User: How does a nanobody grip a site where acidic side chains lie among aromatic and aliphatic ones, so that covering the greasy parts risks stranding a charge away from water? The target is bacterial Immunity protein 53, possibly a single domain of it.

Target sequence: MLLIEFHRVSVCMGDDVWNGKYTIEMPDDATLGELLYIILHGGNGNIWPIPYTGANSNWWVQSNIGNLAKIYTDNDGEWHIEDYYCDAQTPLKDLGIKWTFGSQHEKTKR

Starting nanobody: EVQLVESGGGLVQAGGSLRLSCAASGFTGIPNVTDWYRQAPGKQRVVVASIYSPGLLDYSNSVKGRFTISRDNAKNTVYLQMNSLKPEDTAVYYCAATWFPGRDPPLEYWGQGTQVTVSS

Modelled complex:
């Protein structure tokens, strides 16, 4: 079992303020794609998914080994994953991920 | 061709149990994720349980402790054991399977659904 720390920023009213940081337990033979799926959809009953903030929103999943993927919503508000760090079938045991950080990419110059 | 066929739905009294099956054909290996979704009348489709290829399980809070997802790899079948059923569990239940084909977008396959009706 791998213990991977996941962080995300609060993005709106109704976020669980107590859940800004999570520990994800993953089997060693789970894949990068499966980790990204759990980050997007939630998992282990104590992980809140990346919040829906409308169509055409962009989220980066960063980690200690680099950016793992981009997660975005299209015009219809459907989630997609692209720009993988490596083949999504790569076992997590081969990567050395210790922490991940989900952040919405936006510019706030006001 | 990949096909998912749900079965085991029906009418049951509150407090009863049902076991749903999602039989898969045309697969080359185990999907990365298999989910059970449900859609109540007039509601959006929501996930209730998931099983990942290495055996990791996940449940929504509304079904945790009452529903159990499992997999029989020899039969290419994923099950949802539903206990302590409530009228609020009335819905069409769908199974879905997700593959991660390298660097390409995920592939997602859906069954046609099976009706579960829980009477008081």
């Amino acid at each position: 079992m791998l213990l991977i720390e996941f962080h995300r920023v609060s993005v709106c009213m109704g976020d669980d303020v107590w859940n800004g940081k999570y520990t994800i337990e993953m089997p060693d033979d789970a894949t990068l794609g499966e980790l990204l799926y759990i980050i997007l959809h939630g998992g282990n009953g104590n992980i809140w998914p990346i919040p829906y903030t409308g169509a055409n929103s962009n989220w980066w999943v960063q980690s200690n080994i680099g950016n793992l993927a981009k997660i975005y919503t299209d015009n219809d508000g459907e989630w997609h994953i692209e720009d993988y760090y490596c083949d999504a079938q790569t076992p997590l045991k081969d990567l050395g991920i210790k922490w991940t950080f989900g952040s919405q990419h936006e510019k706030t110059k006001r | 061709e990949v096909q998912l066929v749900e079965s085991g739905g029906g009418l049951v009294q509150a407090g009863g149990s049902l076991r749903l099956s999602c039989a898969a054909s045309g697969f080359t290996g185990i999907p990365n994720v298999t989910d059970w979704y449900r859609q109540a009348p007039g509601k959006q489709r929501v996930v209730v349980a998931s099983i990942y290829s290495p055996g990791l399980l996940d449940y929504s809070n509304s079904v945790k402790g009452r529903f159990t997802i499992s997999r029989d790899n020899a039969k290419n079948t994923v099950y949802l054991q539903m206990n302590s059923l409530k009228p609020e569990d009335t819905a069409v239940y769908y199974c879905a399977a997700t593959w991660f084909p390298g660097r390409d977008p995920p592939l997602e396959y859906w069954g046609q659904g099976t009706q579960v009706t829980v009477s008081s």

Reply: It must fit the nonpolar surface while leaving polar groups with partners. All structures here are computed, so every effect on binding is a prediction, not a measurement. Numbering runs sequentially along each chain, without an antibody scheme.

User: The first trial is p.Pro54Ser, in CDR2. What happens?

Reply: The starting design has no reliable pose, so Pro54's contacts are unknown. The variant is far more likely to bind, by the model, and becomes the current lead. Ser54 nestles against target Pro27, Asp29 and Ala30, and hydrogen-bonds to target Glu34 through both backbone and side chain. Proline has neither an amide hydrogen nor a hydroxyl to offer that carboxylate, which probably explains the difference.

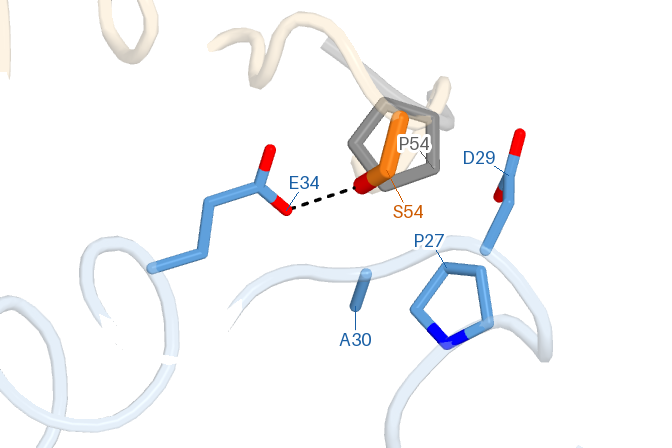
The p.Pro54Ser edit, with the old side chain gray, the new one orange, and target Pro27, Asp29, Ala30 and Glu34 blue. Here and below, any dashes link polar atoms that lie close in one sampled model; the text counts only contacts that most of the models share.

User: What about p.Asp35Met in CDR1?

Reply: Asp35 hydrogen-bonds to target Tyr37. The predicted effect is strongly negative, and no dependable pose emerges. Methionine is presumably a poor partner for the tyrosine hydroxyl.

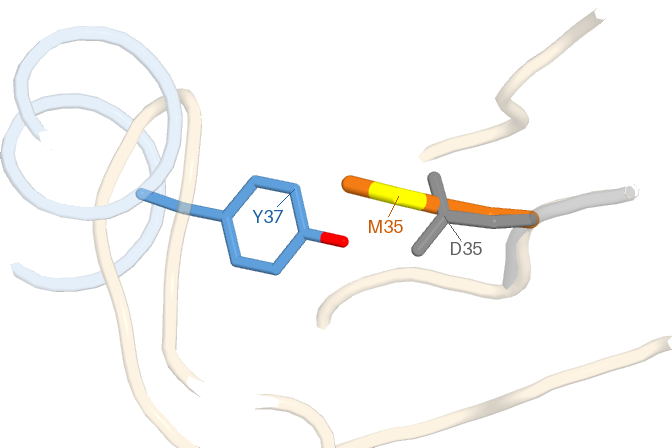
The p.Asp35Met variant laid onto the earlier pose, beside target Tyr37.

User: And p.Phe100Tyr in CDR3?

Reply: Phe100 lies against target Gly33, Tyr37, Tyr84 and Ala88, its backbone bonding to target Gln89. The variant is expected to be a much weaker binder and cannot be placed reliably. The enclosed ring may leave no room for an added hydroxyl.

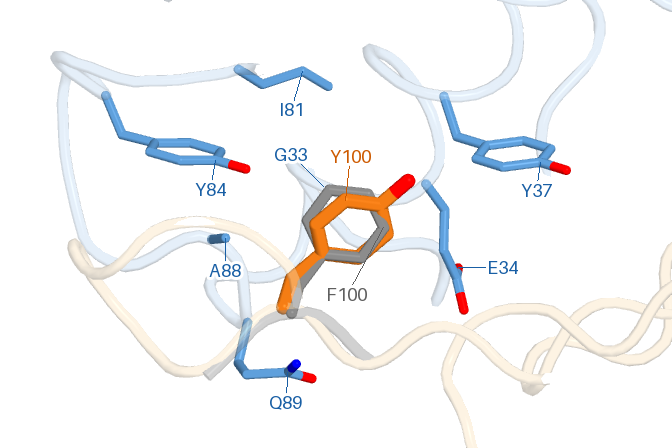
The p.Phe100Tyr edit among target Gly33, Tyr37, Tyr84 and Ala88.

User: What does p.Gly102Arg do in that loop?

Reply: Gly102 shares a backbone-to-backbone hydrogen bond with target Ala88. The edit is predicted to diminish binding sharply, leaving the pose uncertain. Such a close main-chain approach may not accommodate a side chain.

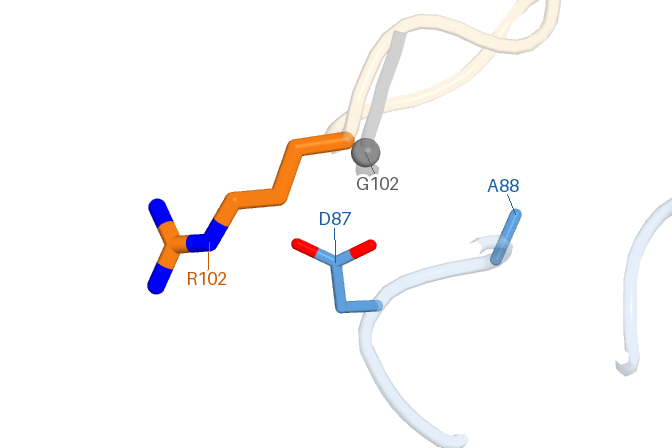
The p.Gly102Arg variant laid onto the earlier pose, near target Asp87 and Ala88.

User: How does p.Ser54Ile fare?

Reply: Ser54 touches target Pro27, Asp29 and Ala30 and bonds to target Glu34. The modelled interaction gets far weaker, with no trustworthy pose. Isoleucine keeps the amide hydrogen that proline lacks, so serine's hydroxyl, small size or both probably matter too.

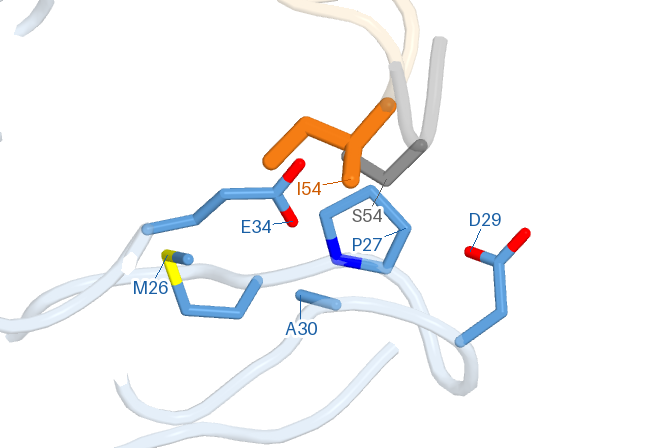
The p.Ser54Ile edit beside target Pro27, Asp29, Ala30 and Glu34.

User: What about p.Arg103Gly in CDR3?

Reply: Arg103 hydrogen-bonds to the backbone of target Tyr84 and Tyr85 and rests on target Cys86. This variant is much less likely to bind, by the model, and its placement is unresolved. Glycine cannot reach those partners and may also loosen the loop.

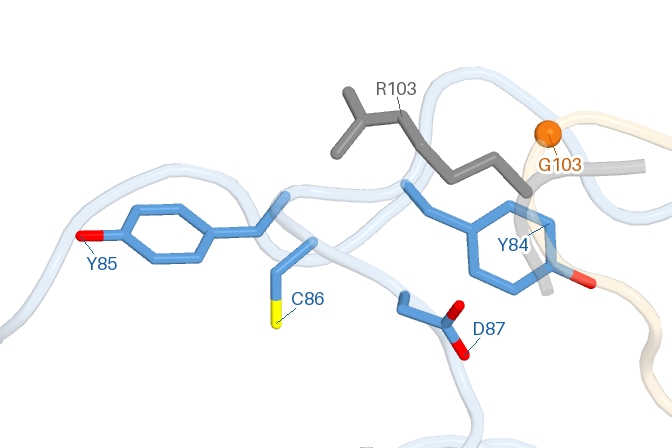
The p.Arg103Gly variant laid onto the earlier pose, by target Tyr84, Tyr85 and Cys86.

User: And p.Tyr52Val in CDR2?

Reply: Tyr52 covers Glu34, Tyr37 and Ile38 on a target helix. A much weaker binder is expected, without a credible pose. Valine is probably too short to span that surface.

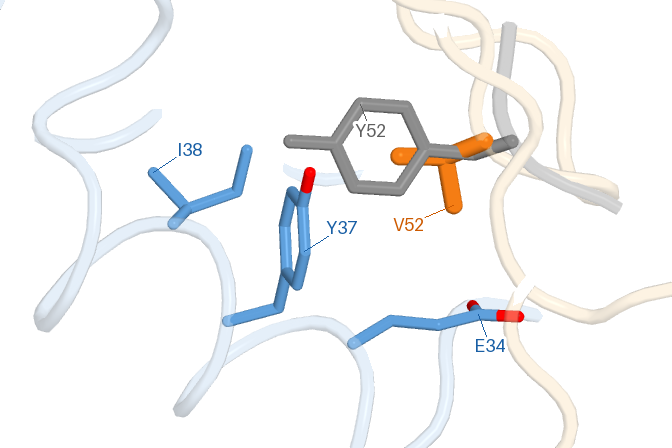
The p.Tyr52Val edit facing target Glu34, Tyr37 and Ile38.

User: What comes of p.Pro106Leu in CDR3?

Reply: Pro106 leans on target Ile81. The predicted effect is neutral, so the current lead keeps proline. Leucine touches the same residue, suggesting that either nonpolar side chain serves.

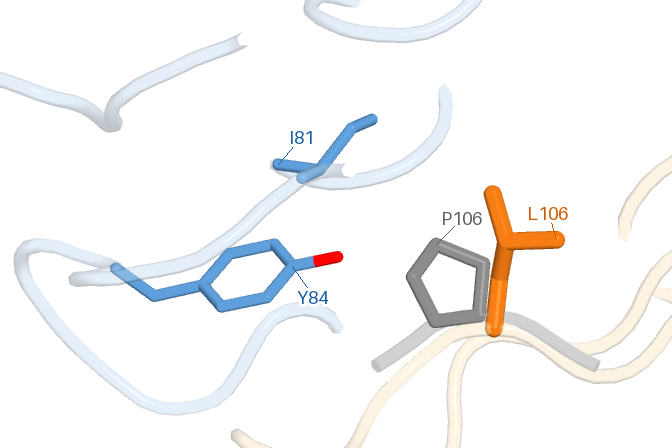
The p.Pro106Leu edit near target Ile81 and Tyr84.

User: The next trial is p.Asn32Asp in CDR1. How does it compare?

Reply: Asn32 hydrogen-bonds to target Gln89. The edit is predicted to boost binding and joins Ser54 in the current lead. Asp32 keeps that bond, while the binder's Ser53 backbone gains one to target Glu34 and its Leu56 meets target Ile38. These gains may outweigh the repulsion from placing Asp32 near the target's negative Glu34.

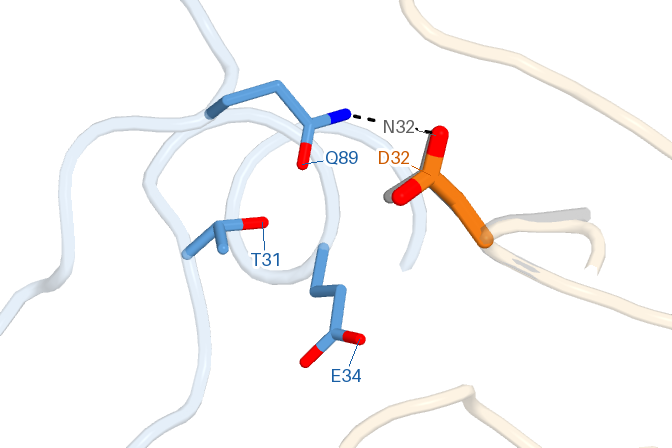
The p.Asn32Asp edit with target Thr31, Glu34 and Gln89.

User: What about p.Leu56Val in CDR2?

Reply: Leu56 contacts target Met26, Pro27 and Ile38. The modelled interaction is about as strong as before, and leucine stays. Valine reaches only Pro27 of these, and binder Ser54 and Phe100 lose some packing. New contacts from binder Val47 and Ser50 to target Asn44 may compensate.

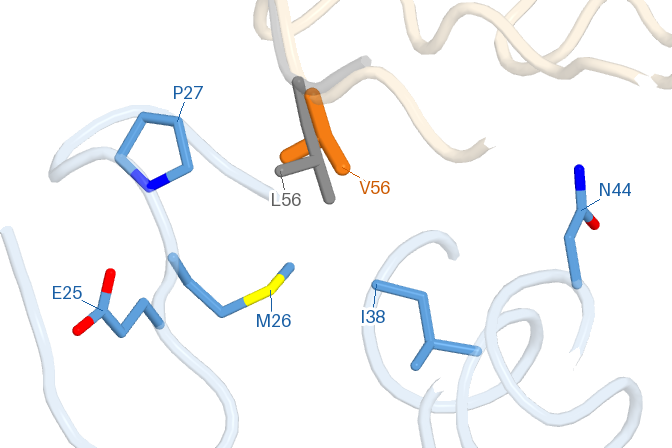
The p.Leu56Val edit with target Met26, Pro27, Ile38 and Asn44.

User: And p.Tyr52Trp?

Reply: Tyr52 sits across target Glu34, Tyr37 and Ile38. The predicted effect is heavily negative, and no convincing pose forms. Since smaller valine also fares badly, the position seems to need a particular shape, and tryptophan may be too wide.

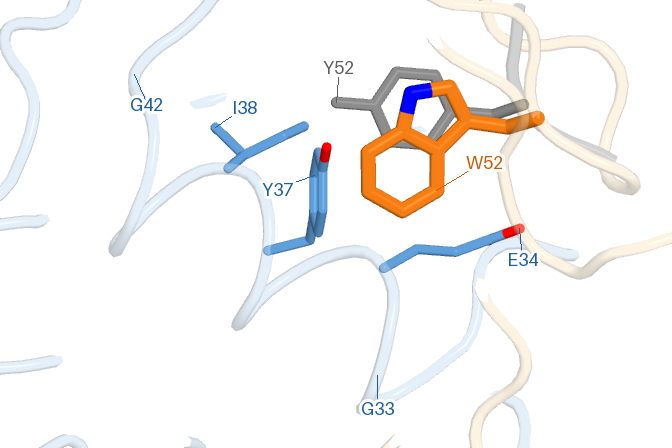
The p.Tyr52Trp edit against target Glu34, Tyr37 and Ile38.

User: What does p.Gly102Leu do?

Reply: Gly102 pairs with the backbone of target Ala88. The variant is far less likely to bind, by the model, and lacks a reliable pose. With leucine and arginine both disfavored, bulk or backbone geometry is a likelier cause than charge.

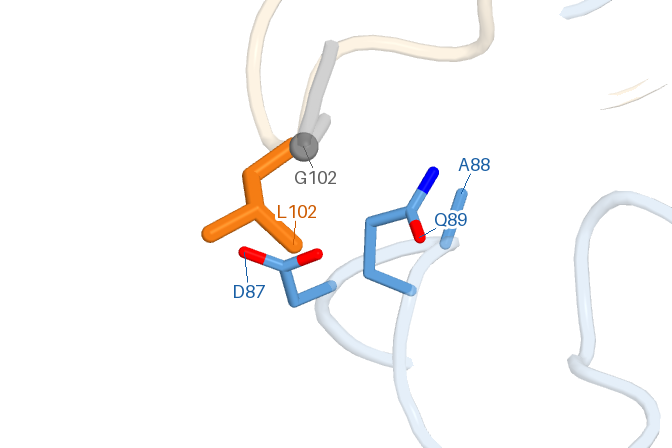
The p.Gly102Leu variant laid onto the earlier pose, near target Asp87, Ala88 and Gln89.

User: How about p.Ser53Lys in CDR2?

Reply: Ser53 bonds to target Glu34 through both backbone and hydroxyl. The modelled interaction gets stronger, and the edit enters the current lead. Lys53 retains only the backbone bond, so direct contacts do not explain the gain. Its positive charge may suit the acidic surroundings, although no salt bridge appears.

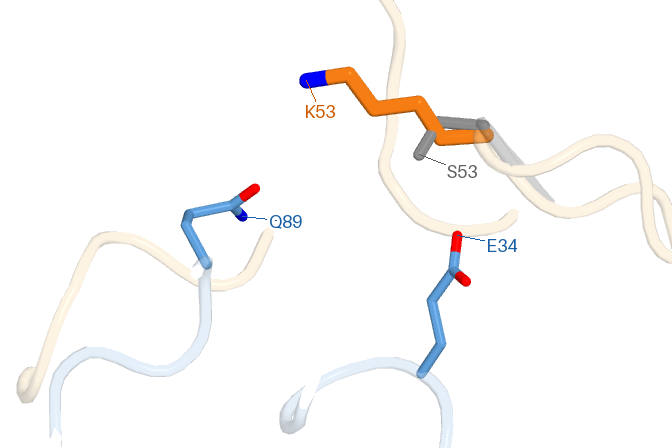
The p.Ser53Lys edit beside target Glu34 and Gln89.

User: What does p.Pro106Leu do in this background?

Reply: Pro106 still rests on target Ile81. Predicted binding is essentially unchanged, and the edit is not kept. Leucine preserves that contact, while binder Asp104 loses its backbone bond to target Tyr84 at no evident cost.

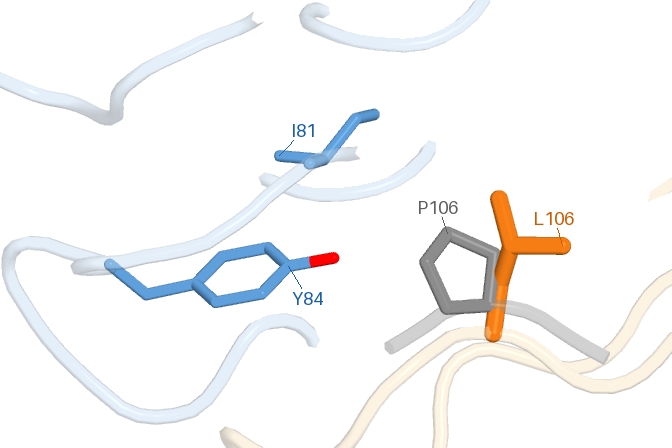
The p.Pro106Leu edit alongside target Ile81 and Tyr84.

User: And p.Tyr52Ile?

Reply: Tyr52 spans target Glu34, Tyr37 and Ile38. The edit is predicted to diminish binding greatly. Isoleucine touches only Glu34 of these, and among other shifts binder Thr98 loses target Tyr37. Taken with valine and tryptophan, this suggests that tyrosine's flat ring has the reach and width this helix needs.

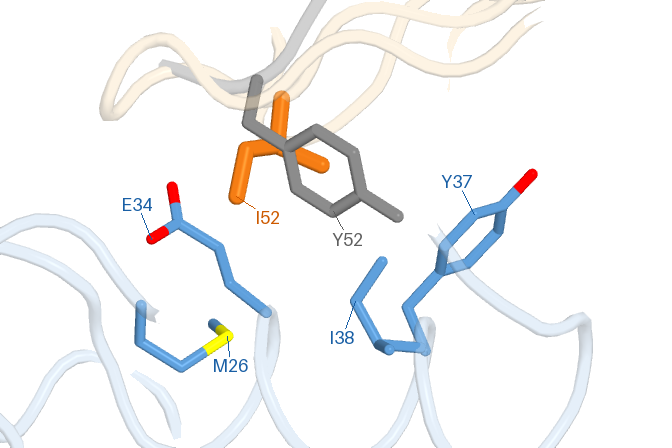
The p.Tyr52Ile edit with target Met26, Glu34, Tyr37 and Ile38.

User: What about p.Val33Tyr in CDR1?

Reply: Val33 presses against target Tyr37. The variant is expected to be a far weaker binder, with no settled pose. The large ring probably crowds a closely fitted spot.

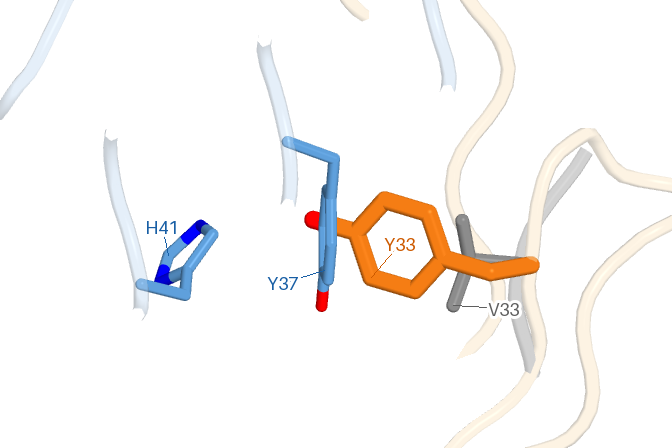
The p.Val33Tyr variant laid onto the earlier pose, by target Tyr37 and His41.

User: And p.Val33Ala?

Reply: This replaces the same valine against target Tyr37. The predicted effect is negative, though milder than with tyrosine, so valine stays. Alanine still touches that ring, binder Asp35 now packs there too, and binder Lys53 bonds to target Gln89. Alanine probably underfills a space that tyrosine overfills.

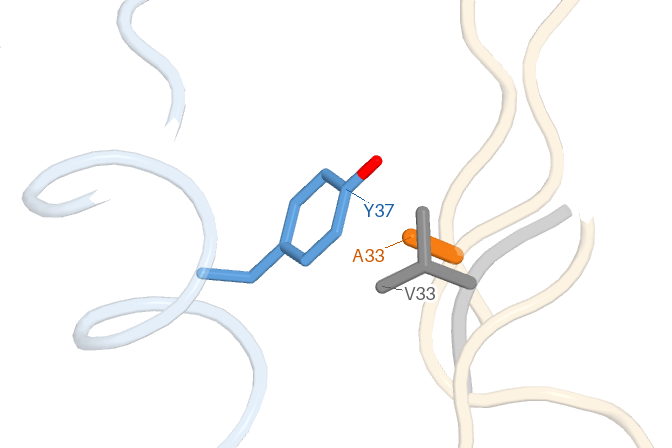
The p.Val33Ala edit next to target Tyr37.

User: How does p.Pro105Trp in CDR3 fare?

Reply: Pro105 only grazes target Ile81 and Tyr84. The variant is about equally likely to bind, by the model, and is not carried forward. Tryptophan hydrogen-bonds to target Tyr72 and lies against it and target His80. These added contacts may be too peripheral to help.

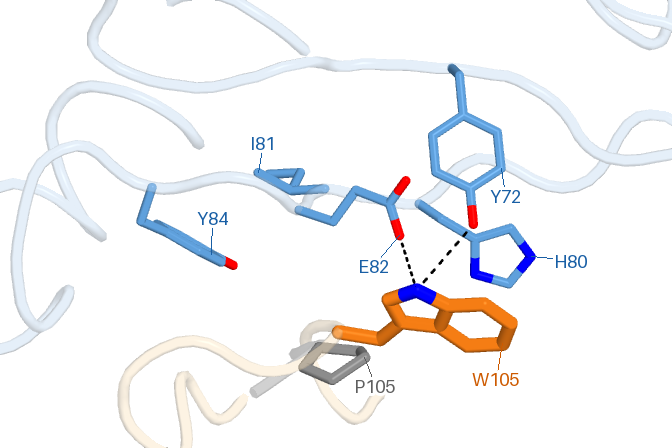
The p.Pro105Trp edit with target Tyr72, His80, Ile81 and Tyr84.

User: What about p.Tyr59Phe in CDR2?

Reply: Tyr59 just brushes target Asn44. The modelled interaction holds level, and the current lead stands. Phenylalanine makes no consistent target contact, so the hydroxyl probably contributes little.

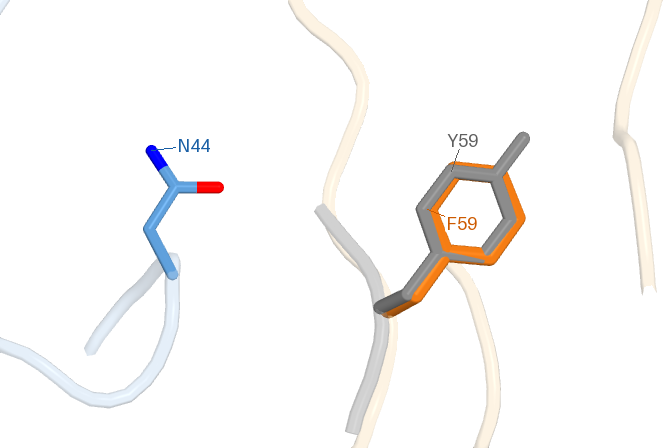
The p.Tyr59Phe edit near target Asn44.

User: Which design is best overall?

Reply: The one carrying p.Pro54Ser, p.Asn32Asp and p.Ser53Lys. Its interface is confidently modelled, and it is expected to be a far stronger binder than the start.

Its sequence: EVQLVESGGGLVQAGGSLRLSCAASGFTGIPDVTDWYRQAPGKQRVVVASIYKSGLLDYSNSVKGRFTISRDNAKNTVYLQMNSLKPEDTAVYYCAATWFPGRDPPLEYWGQGTQVTVSS

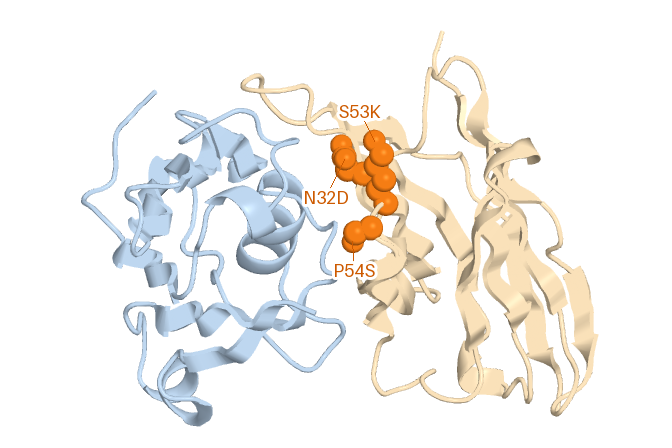
The final complex, with the target pale blue, the binder pale orange, and side chains that differ from the start as orange spheres.

User: What does this target want from a binder?

Reply: The predictions favor closely fitted packing around target Tyr37, from binder Val33, Tyr52 and Phe100, with Asp35 as its hydrogen-bond partner. They favor donors for target Glu34, from the binder's backbone at 53 and 54 and the small Ser54 side chain, with lysine at 53 and aspartate at 32 nearby. Along the target loop from Tyr84 to Ala88, they favor binder Gly102 for close approach and Arg103 for bonds to the backbone.

Binder positions 56, 59, 105 and 106 tolerate the edits tried, without predicted gain. The changes to avoid, by the model, are resizing 33 or 52, putting proline or isoleucine at 54, adding a hydroxyl at 100 or bulk at 102, and removing the polar side chains at 35 or 103.